A lysine on one of the target's helices stands out at this site, with acidic side chains of the starting binder pairing with its positive charge. The target is a bacterial sulfotransferase family protein, and the binder is a nanobody. All structures and changes in binding described here are computed, and none has been checked by measurement.

Target sequence: MISLQKHFLFVHIPKTAGNSIQTALRDYSEDQLVALRKEQDGIERFGLRNPKYNIKKHSTLAEYRDALENEQFRSLYKFSCVRNPWDRMVSYYFTPTQSPETWDRKKFRKMISKIVSVADYLRLDQDDEDPFTNVDYIMRFENLAEDFRTVCGKVGISAATLPRYNRSNREHYSKYYDDELRELVRTQFAAEIERFGYTFEER

Starting nanobody: EVQLVESGGGLVQTGDSLRLSCAASGSDIGNYFMAWFRQAPGKQRELVARVPFFGAAYYADFAKVRFTISRDTAKQTVYLQMSSLRPEDTAVYYCAVDRSSLDYWGQGTQVTVSS

Co-folded model of the target and the binder:
């Protein structure tokens, strides 16, 4: 999401509350939240179009850099959101566009290997040692209301509130893991796990 | 660690100008956003202006005409030039820097504008 009015760039990483964030901030953005598919309302579930820039809903930071003029990209206040990767993978599996009624371990395992990490969403150069320094602020899904209030203050927005989430009524994410799947997520998403001190929490 | 020290606050009259300074020490802040915030009594802290290391500054609507943010990279210092001051500009002014959710704040400097 790009705001020329408030001079910010939000990198929407999938399954980190980005829909609620973009909905709350849409009046400050030139981005258009649109219904691209019949199951979307264009408000809470949406695609994205921008009339000026060749960007998409889940553009990486590097894709934003390539779509913007260099000075404009450098001048924007950049932020994103991170989530516990074990929780994020379960959230990804149960999206409405996948068949969420049945658990299939083989499908879940295949999905994990294809999901782009938070570190890779924020990477600008192949050899970036710490991609998280490429943005100015990173919200945590686990502290979203407070972190969103902080970001709003930093970008000069005083009255924005997040839409209330209906929490999934699925079990705690730990119920979907065995030792192999737990380790697969740990190794694939090691950068964000280490940077943010995430742990696998058994419940 | 980054330490921020604001200076240049004080008591002034309506219509006066004032220049605030914020000196950073401890670590190099070369890639950080630097900003000024203010907090009036009983109000929430609000953004005044922010400046990237490279590129144009951003101003809150109340500051666009009357205030100018600038930085001196060699001195690790950010400035806020305030002109045409009004009683509603009375606040504690804070300097801040941001990088990857590591934010640093100064202690604040009081600006009081009498009518």
């Amino acid at each position: 999401m790009i705001s020329l009015q408030k001079h910010f760039l939000f990198v929407h990483i999938p399954k980190t509350a980005g829909n609620s964030i973009q909905t709350a901030l849409r009046d400050y953005s030139e981005d258009q939240l649109v219904a691209l598919r019949k199951e979307q309302d264009g408000i809470e579930r949406f695609g994205l179009r921008n009339p000026k820039y060749n960007i998409k809903k889940h553009s990486t930071l590097a894709e934003y850099r390539d779509a913007l003029e260099n000075e404009q990209f450098r001048s924007l206040y950049k932020f994103s959101c991170v989530r516990n990767p074990w929780d994020r993978m379960v959230s990804y599996y149960f999206t409405p566009t996948q068949s969420p009624e049945t658990w299939d371990r083989k499908k879940f395992r295949k999905m994990i290997s294809k999901i782009v990490s938070v570190a890779d969403y924020l990477r600008l150069d192949q050899d970036d040692e710490d991609p998280f320094t490429n943005v100015d602020y990173i919200m945590r899904f686990e502290n979203l209301a407070e972190d969103f209030r902080t970001v709003c203050g930093k970008v000069g927005i005083s009255a924005a509130t997040l839409p209330r989430y209906n929490r999934s009524n699925r079990e705690h994410y730990s119920k979907y893991y065995d030792d192999e799947l737990r380790e697969l997520v740990r190794t694939q998403f090691a950068a964000e796990i280490e940077r943010f001190g995430y742990t696998f929490e058994e419940r | 660690e980054v330490q921020l020290v604001e200076s240049g606050g004080g008591l002034v009259q309506t219509g006066d100008s004032l220049r605030l300074s914020c000196a950073a020490s401890g670590s190099d802040i070369g890639n950080y956003f630097m900003a000024w915030f203010r907090q009036a009594p009983g109000k929430q802290r609000e953004l005044v202006a922010r400046v990237p290391f490279f590129g144009a500054a951003y101003y809150a609507d109340f500051a666009k005409v009357r205030f100018t943010i600038s930085r001196d990279t060699a001195k690790q210092t950010v400035y806020l030039q305030m002109s045409s001051l009004r009683p509603e500009d009375t606040a504690v002014y804070y300097c801040a820097v941001d990088r990857s959710s590591l934010d640093y704040w100064g202690q604040g400097t009081q600006v009081t504008v009498s009518s």

Numbering runs sequentially along each chain, without an antibody scheme. That lysine is the target's Lys154. Each trial is compared with the working design, the best so far, which at first is the starting nanobody.

## Trial 1: F33V and S101D

The binder's Phe33, in CDR1, rests against the target's Leu76, Tyr77 and Asp136. Its Ser101, in CDR3, hydrogen-bonds to the backbone of target Asp136 and Ile138 and lies against Tyr137. Here's what F33V with S101D does in the model: it lowers affinity. No reliable pose emerges. Valine may leave a gap, or aspartate may be repelled by Asp136.

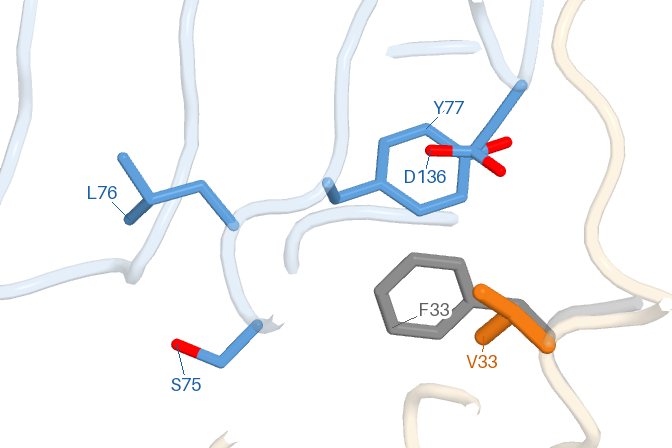
F33V overlaid on the earlier pose, with the old side chain gray, the new one orange, and target Leu76, Tyr77 and Asp136 blue. Only one of the repeated predictions is pictured each time, with dashes for its possible hydrogen bonds; the discussion ignores those that don't recur across predictions.

## Trial 2: F33V and Y58E

F33V again shrinks the side chain facing target Leu76 and Tyr77, while Y58E replaces a CDR2 tyrosine that hydrogen-bonds to target Lys6 and packs against Lys6 and His7. If both are made, binding is predicted to be poorer. The binder's placement becomes uncertain, and the loss of either ring could be responsible.

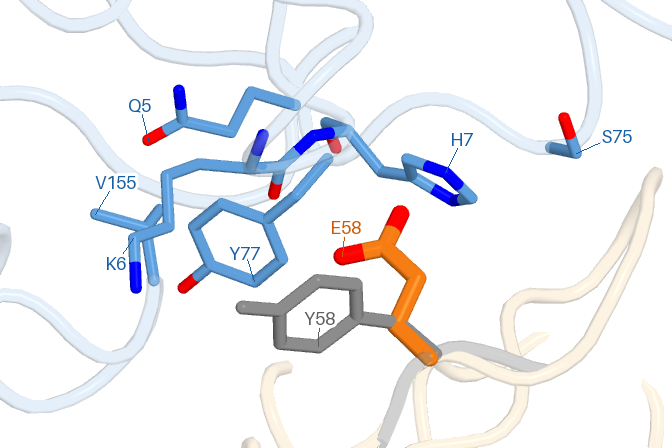
Y58E overlaid on the earlier pose, near target Lys6 and His7.

## Trial 3: R50S and Y58R

The binder's Arg50, in CDR2, hydrogen-bonds to the backbone of target Lys6, His7 and Lys154 and leans on Tyr77. Its Tyr58 also meets Lys6 and His7. Following R50S and Y58R, predicted binding is reduced, with no dependable pose. Serine is probably too short to bridge those segments, and arginine at 58 would put positive charge near Lys6.

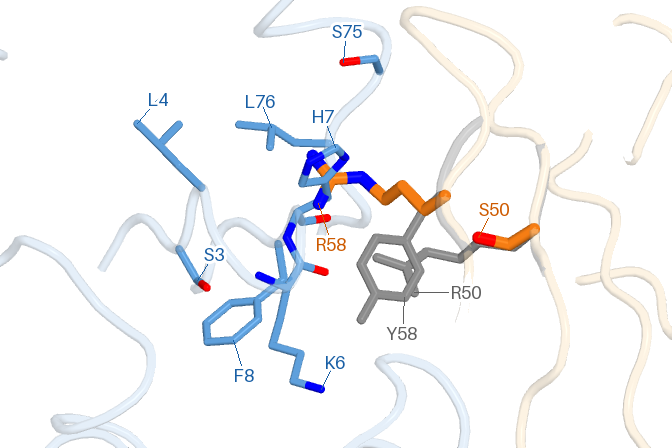
R50S and Y58R overlaid on the earlier pose, near target Lys6, His7 and Phe8.

## Trial 4: D103F

The binder's Asp103, in CDR3, forms a salt bridge with target Lys154. D103F: a worse binder, by prediction. The model cannot settle on a pose. Phenylalanine has no charge to offer the lysine, so this lone substitution suggests that the salt bridge matters.

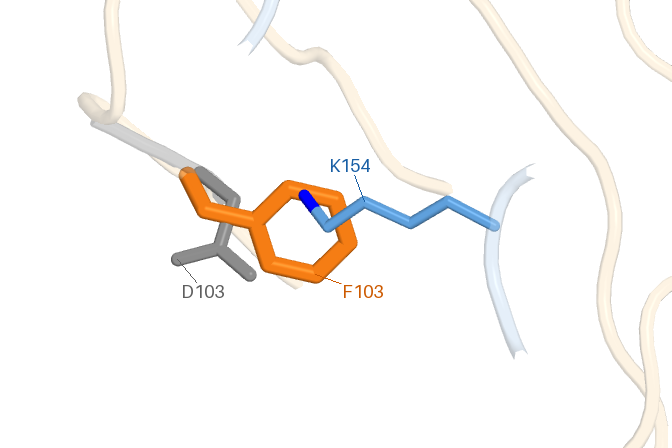
D103F beside target Lys154.

## Trial 5: D98E and S101K

The binder's Asp98, also in CDR3, salt-bridges to target Lys154, and its Ser101 lies along target Asp136 to Ile138. Here's what D98E with S101K is expected to do: it lowers affinity. The complex is no longer well defined. Glutamate keeps the charge but adds length, and lysine may crowd the serine's place; their effects cannot be separated.

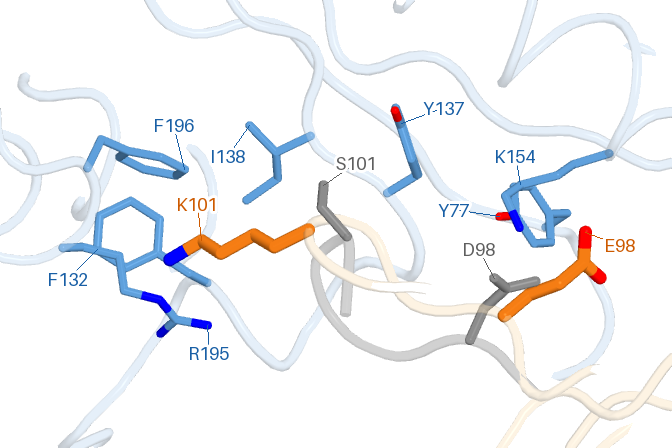
D98E and S101K overlaid on the earlier pose, near target Tyr137, Ile138 and Lys154.

## Trial 6: F33L and R50T

The binder's Phe33 and Arg50 both touch target Tyr77, and the arginine also bonds to the target's backbone. If F33L and R50T are made, modelled binding is poorer. No convincing arrangement appears. Leucine stays hydrophobic but lacks a flat face, and threonine probably cannot match arginine's reach.

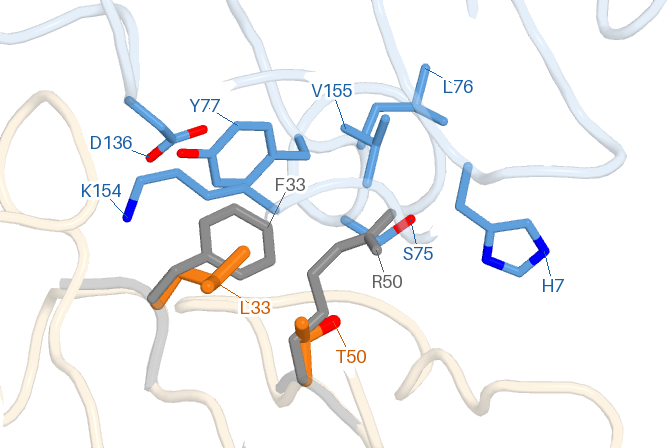
F33L and R50T overlaid on the earlier pose, near target Leu76, Tyr77 and Lys154.

## Trial 7: F33W and R99Y

F33W enlarges the ring against target Leu76, Tyr77 and Asp136, and R99Y replaces a CDR3 arginine that only grazes target Thr133 and Asp136. Following these substitutions, computed binding is reduced and the pose is uncertain. Tryptophan may be too large, or the arginine may matter more than its light contact suggests.

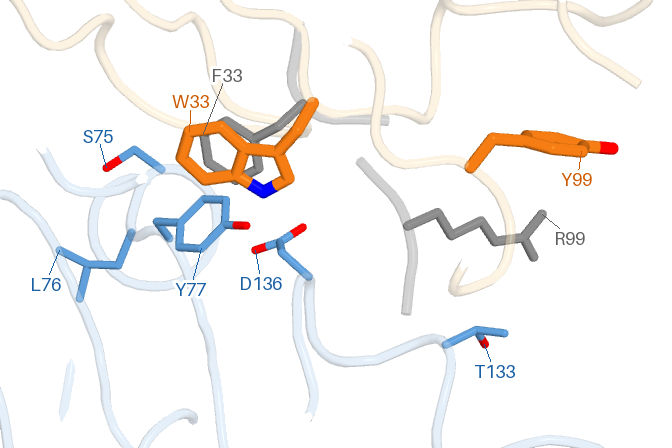
F33W and R99Y overlaid on the earlier pose, near target Tyr77, Thr133 and Asp136.

## Trial 8: F54K

The binder's Phe54, in CDR2, packs against Arg74 on a target helix. F54K: a far better binder in the prediction, and the new working design. Lys54 only brushes target Arg74 and Ser75, but the backbone of the binder's Ala56 gains a hydrogen bond to Ser75. Lysine and arginine share a charge, so their attraction is no explanation. Removing the ring may instead let CDR2 settle against the helix.

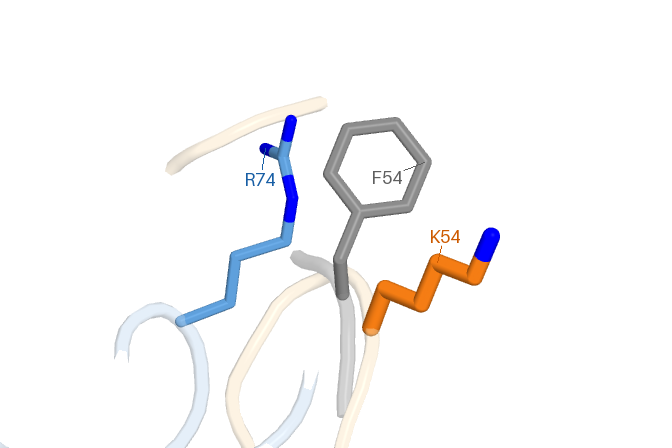
F54K beside target Arg74.

## Trial 9: A57L

The binder's Ala57, in CDR2, makes only glancing contact with target His7. Here's what A57L does to predicted affinity: it lowers it sharply. No trustworthy pose remains. The contacts do not explain this, though a larger side chain might disturb the loop between binder positions 56 and 58.

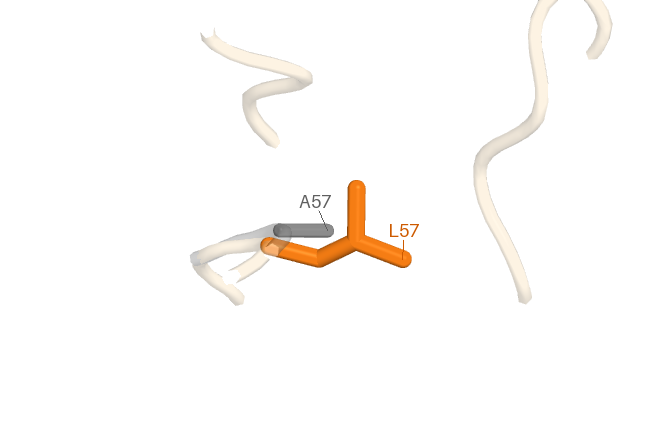
A57L overlaid on the earlier pose, with no target residue close enough to be drawn.

## Trial 10: R99M

The binder's Arg99 lightly touches target Thr133 and Asp136. If R99M is made, binding is likely to be poorer in the model. Met99 finds no lasting contact, and the neighboring Ser100 loses its hydrogen bonds to the backbone of target Phe132, Val135 and Asp136. The arginine may help position CDR3, perhaps through attraction to Asp136.

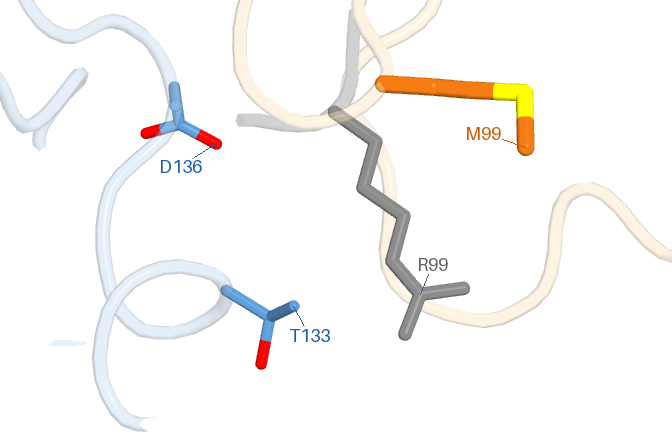
R99M near target Thr133 and Asp136.

## Trial 11: A56S and D103E

The binder's Ala56 hydrogen-bonds through its backbone to target Ser75, and its Asp103 pairs with target Lys154. Following A56S and D103E, predicted binding is enhanced, and both join Lys54 in the working design.

Ser56 keeps the backbone bond and adds a hydrogen bond to target Glu71. Glu103 keeps the salt bridge and now also packs against Lys154. Elsewhere, the binder's Pro52 gains contact with target Arg74, and its Arg99 and Ser100 with Thr133. The added hydroxyl and the longer acid both plausibly help, but neither is tested alone.

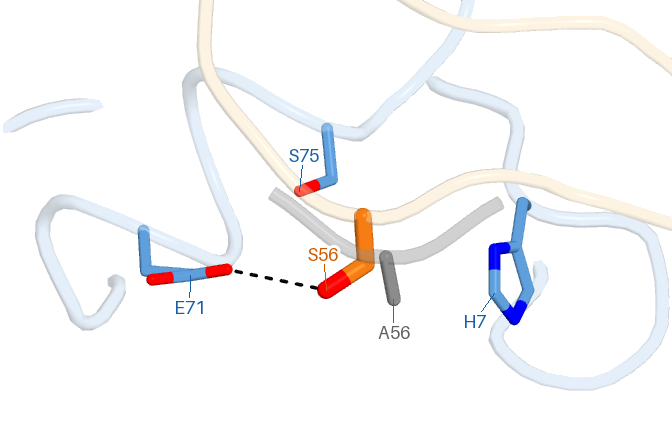
A56S near target His7, Glu71 and Ser75.

## Trial 12: Y58D

The binder's Tyr58 lies against target Lys6 and His7 and hydrogen-bonds to the lysine. Y58D: a far worse binder, as computed. The model loses confidence in the pose. An acid near a lysine looks attractive, but the short aspartate probably cannot replace the ring's packing.

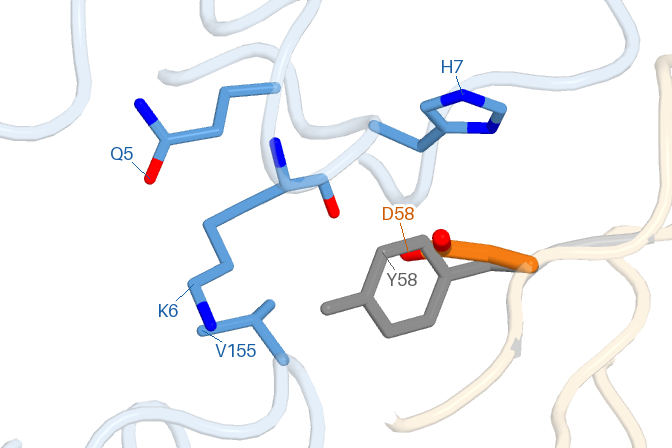
Y58D overlaid on the earlier pose, near target Lys6 and His7.

## Trial 13: F33Y and S101I

The binder's Phe33 sits against target Leu76, Tyr77 and Asp136, and its Ser101 bonds to the backbone of Asp136 and Ile138. Here's what F33Y with S101I is predicted to do: it greatly lowers affinity. No clear binding mode survives. The extra hydroxyl at 33 may not fit, or isoleucine may cost the serine's hydrogen bond to Ile138.

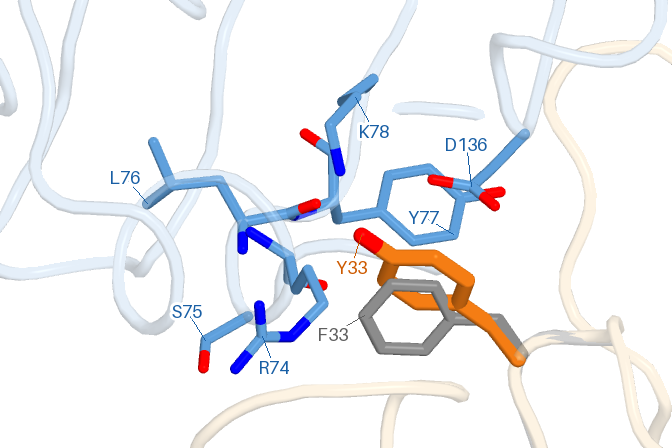
F33Y overlaid on the earlier pose, near target Leu76, Tyr77 and Asp136.

## Trial 14: D98N and S100Y

The binder's Asp98 pairs with target Lys154. Its Ser100 touches target Thr133 and hydrogen-bonds to Arg195 and the backbone of Phe132, Val135 and Asp136. If D98N and S100Y are made, binding is expected to be much poorer. The pose is unresolved. Asparagine removes the charge, and tyrosine probably overfills the serine's space; either could suffice.

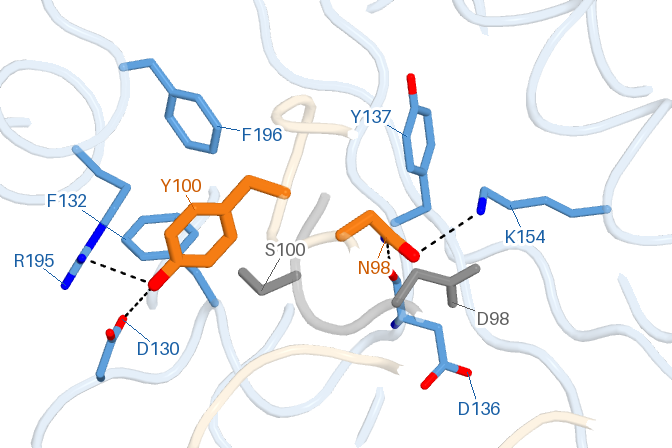
D98N and S100Y near target Phe132, Asp136, Lys154 and Arg195.

## Trial 15: K54W

The binder's Lys54 just skims target Arg74 and Ser75. Following K54W, modelled binding is reduced. Trp54 packs against Arg74, as phenylalanine did, while the binder's Ser100 loses its backbone hydrogen bond to target Arg195. Both aromatics fare worse than lysine, which suggests that a bulky ring here seats the binder less well despite the added contact.

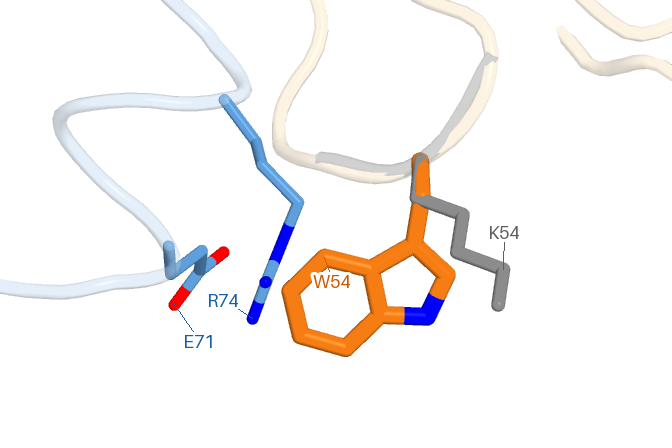
K54W near target Glu71 and Arg74.

## Trial 16: R50F

The binder's Arg50 now hydrogen-bonds to the backbone of target Lys6, His7, Lys154 and Val155, and packs against Tyr77 and Val155. R50F: a much worse binder, according to the prediction. No credible pose is found. Phenylalanine offers bulk but cannot donate hydrogen bonds to backbone carbonyls, which is probably the arginine's main contribution.

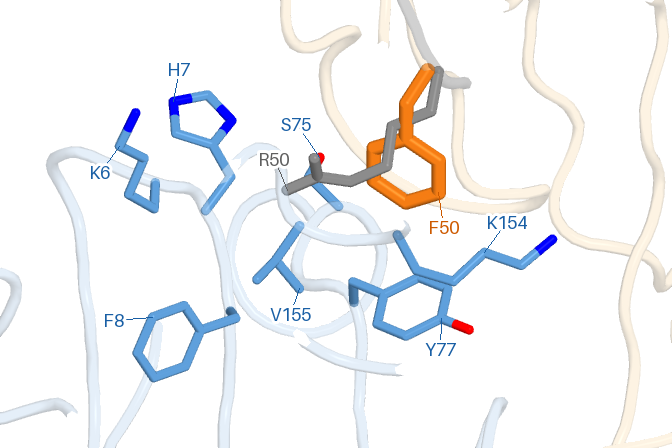
R50F overlaid on the earlier pose, near target Lys6, His7, Tyr77 and Lys154.

## Trial 17: Y58H

The binder's Tyr58 gives target Lys6 and His7 a ring to lie against, and Lys6 a hydrogen bond. Here's what Y58H does in the calculation: it lowers affinity. His58 retains the packing but loses the hydrogen bond. The loss is milder than with aspartate, suggesting that the ring preserves the pose and tyrosine's hydrogen bond adds to it.

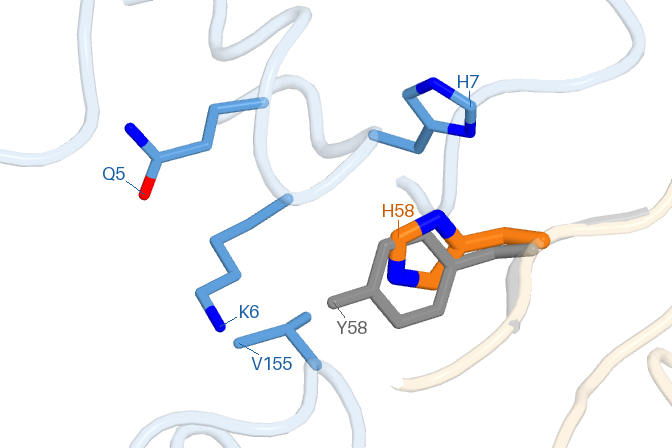
Y58H beside target Lys6 and His7.

## Trial 18: R50G and E103R

The binder's Arg50 bonds to the backbone of target Lys6, His7, Lys154 and Val155, and its Glu103 salt-bridges to Lys154. If R50G and E103R are made, predicted binding is far poorer. The binder has no assured position. Glycine removes the bridging side chain and arginine sets like charge against Lys154, so both probably hurt.

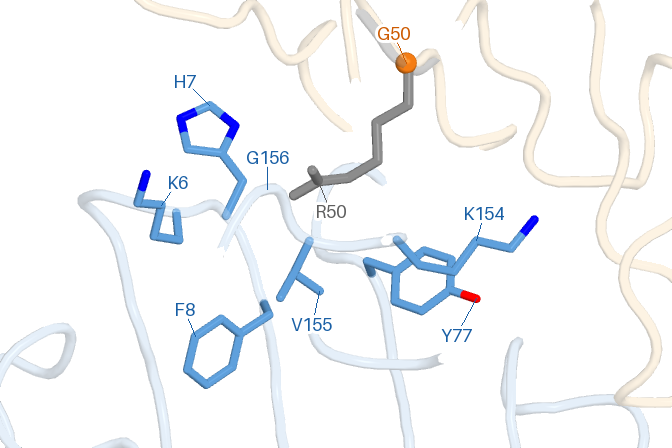
R50G overlaid on the earlier pose, near target His7, Tyr77, Lys154 and Val155.

## What the target wants

The best design overall carries F54K, A56S and D103E. It is predicted to bind far better than the starting nanobody, with a confidently modelled interface.

Final nanobody: EVQLVESGGGLVQTGDSLRLSCAASGSDIGNYFMAWFRQAPGKQRELVARVPFKGSAYYADFAKVRFTISRDTAKQTVYLQMSSLRPEDTAVYYCAVDRSSLEYWGQGTQVTVSS

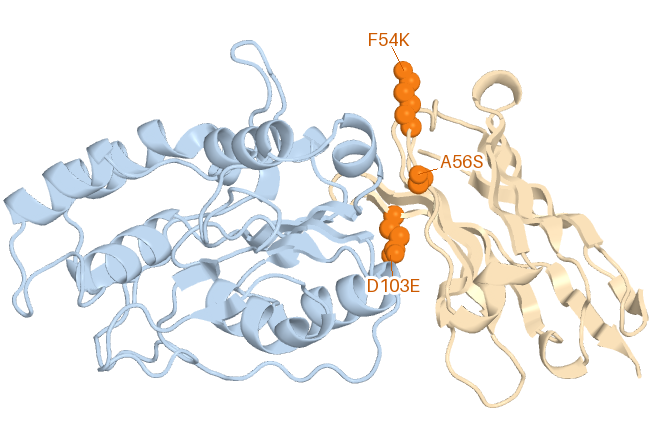
The final complex, with the target pale blue, the binder pale orange and side chains that differ from the start as orange spheres.

Around target Lys154, the predictions favor acids at binder positions 98 and 103, with framework Phe37 against the lysine and Leu47 against nearby Gly156. They favor arginine at binder position 50 to bridge the target's backbone, and tyrosine at 58 for target Lys6 and His7.

Along the target helix bearing Glu71, Arg74 and Ser75, the preferred CDR2 has Pro52 for packing, a flexible lysine at 54 and serine at 56, followed by a small alanine at 57. In CDR3, Arg99 appears to support Ser100 and Ser101, whose small polar side chains let the loop bond to the target's backbone between Phe132 and Ile138. The binder's Phe33 covers target Leu76 and Tyr77. Positions 33, 56, 98, 100 and 101 are never changed alone, so their preferences are less certain.

The predictions argue against bulky aromatics at 54, extra bulk at 57, removing the acid at 103, and replacing Arg50, Tyr58 or Arg99.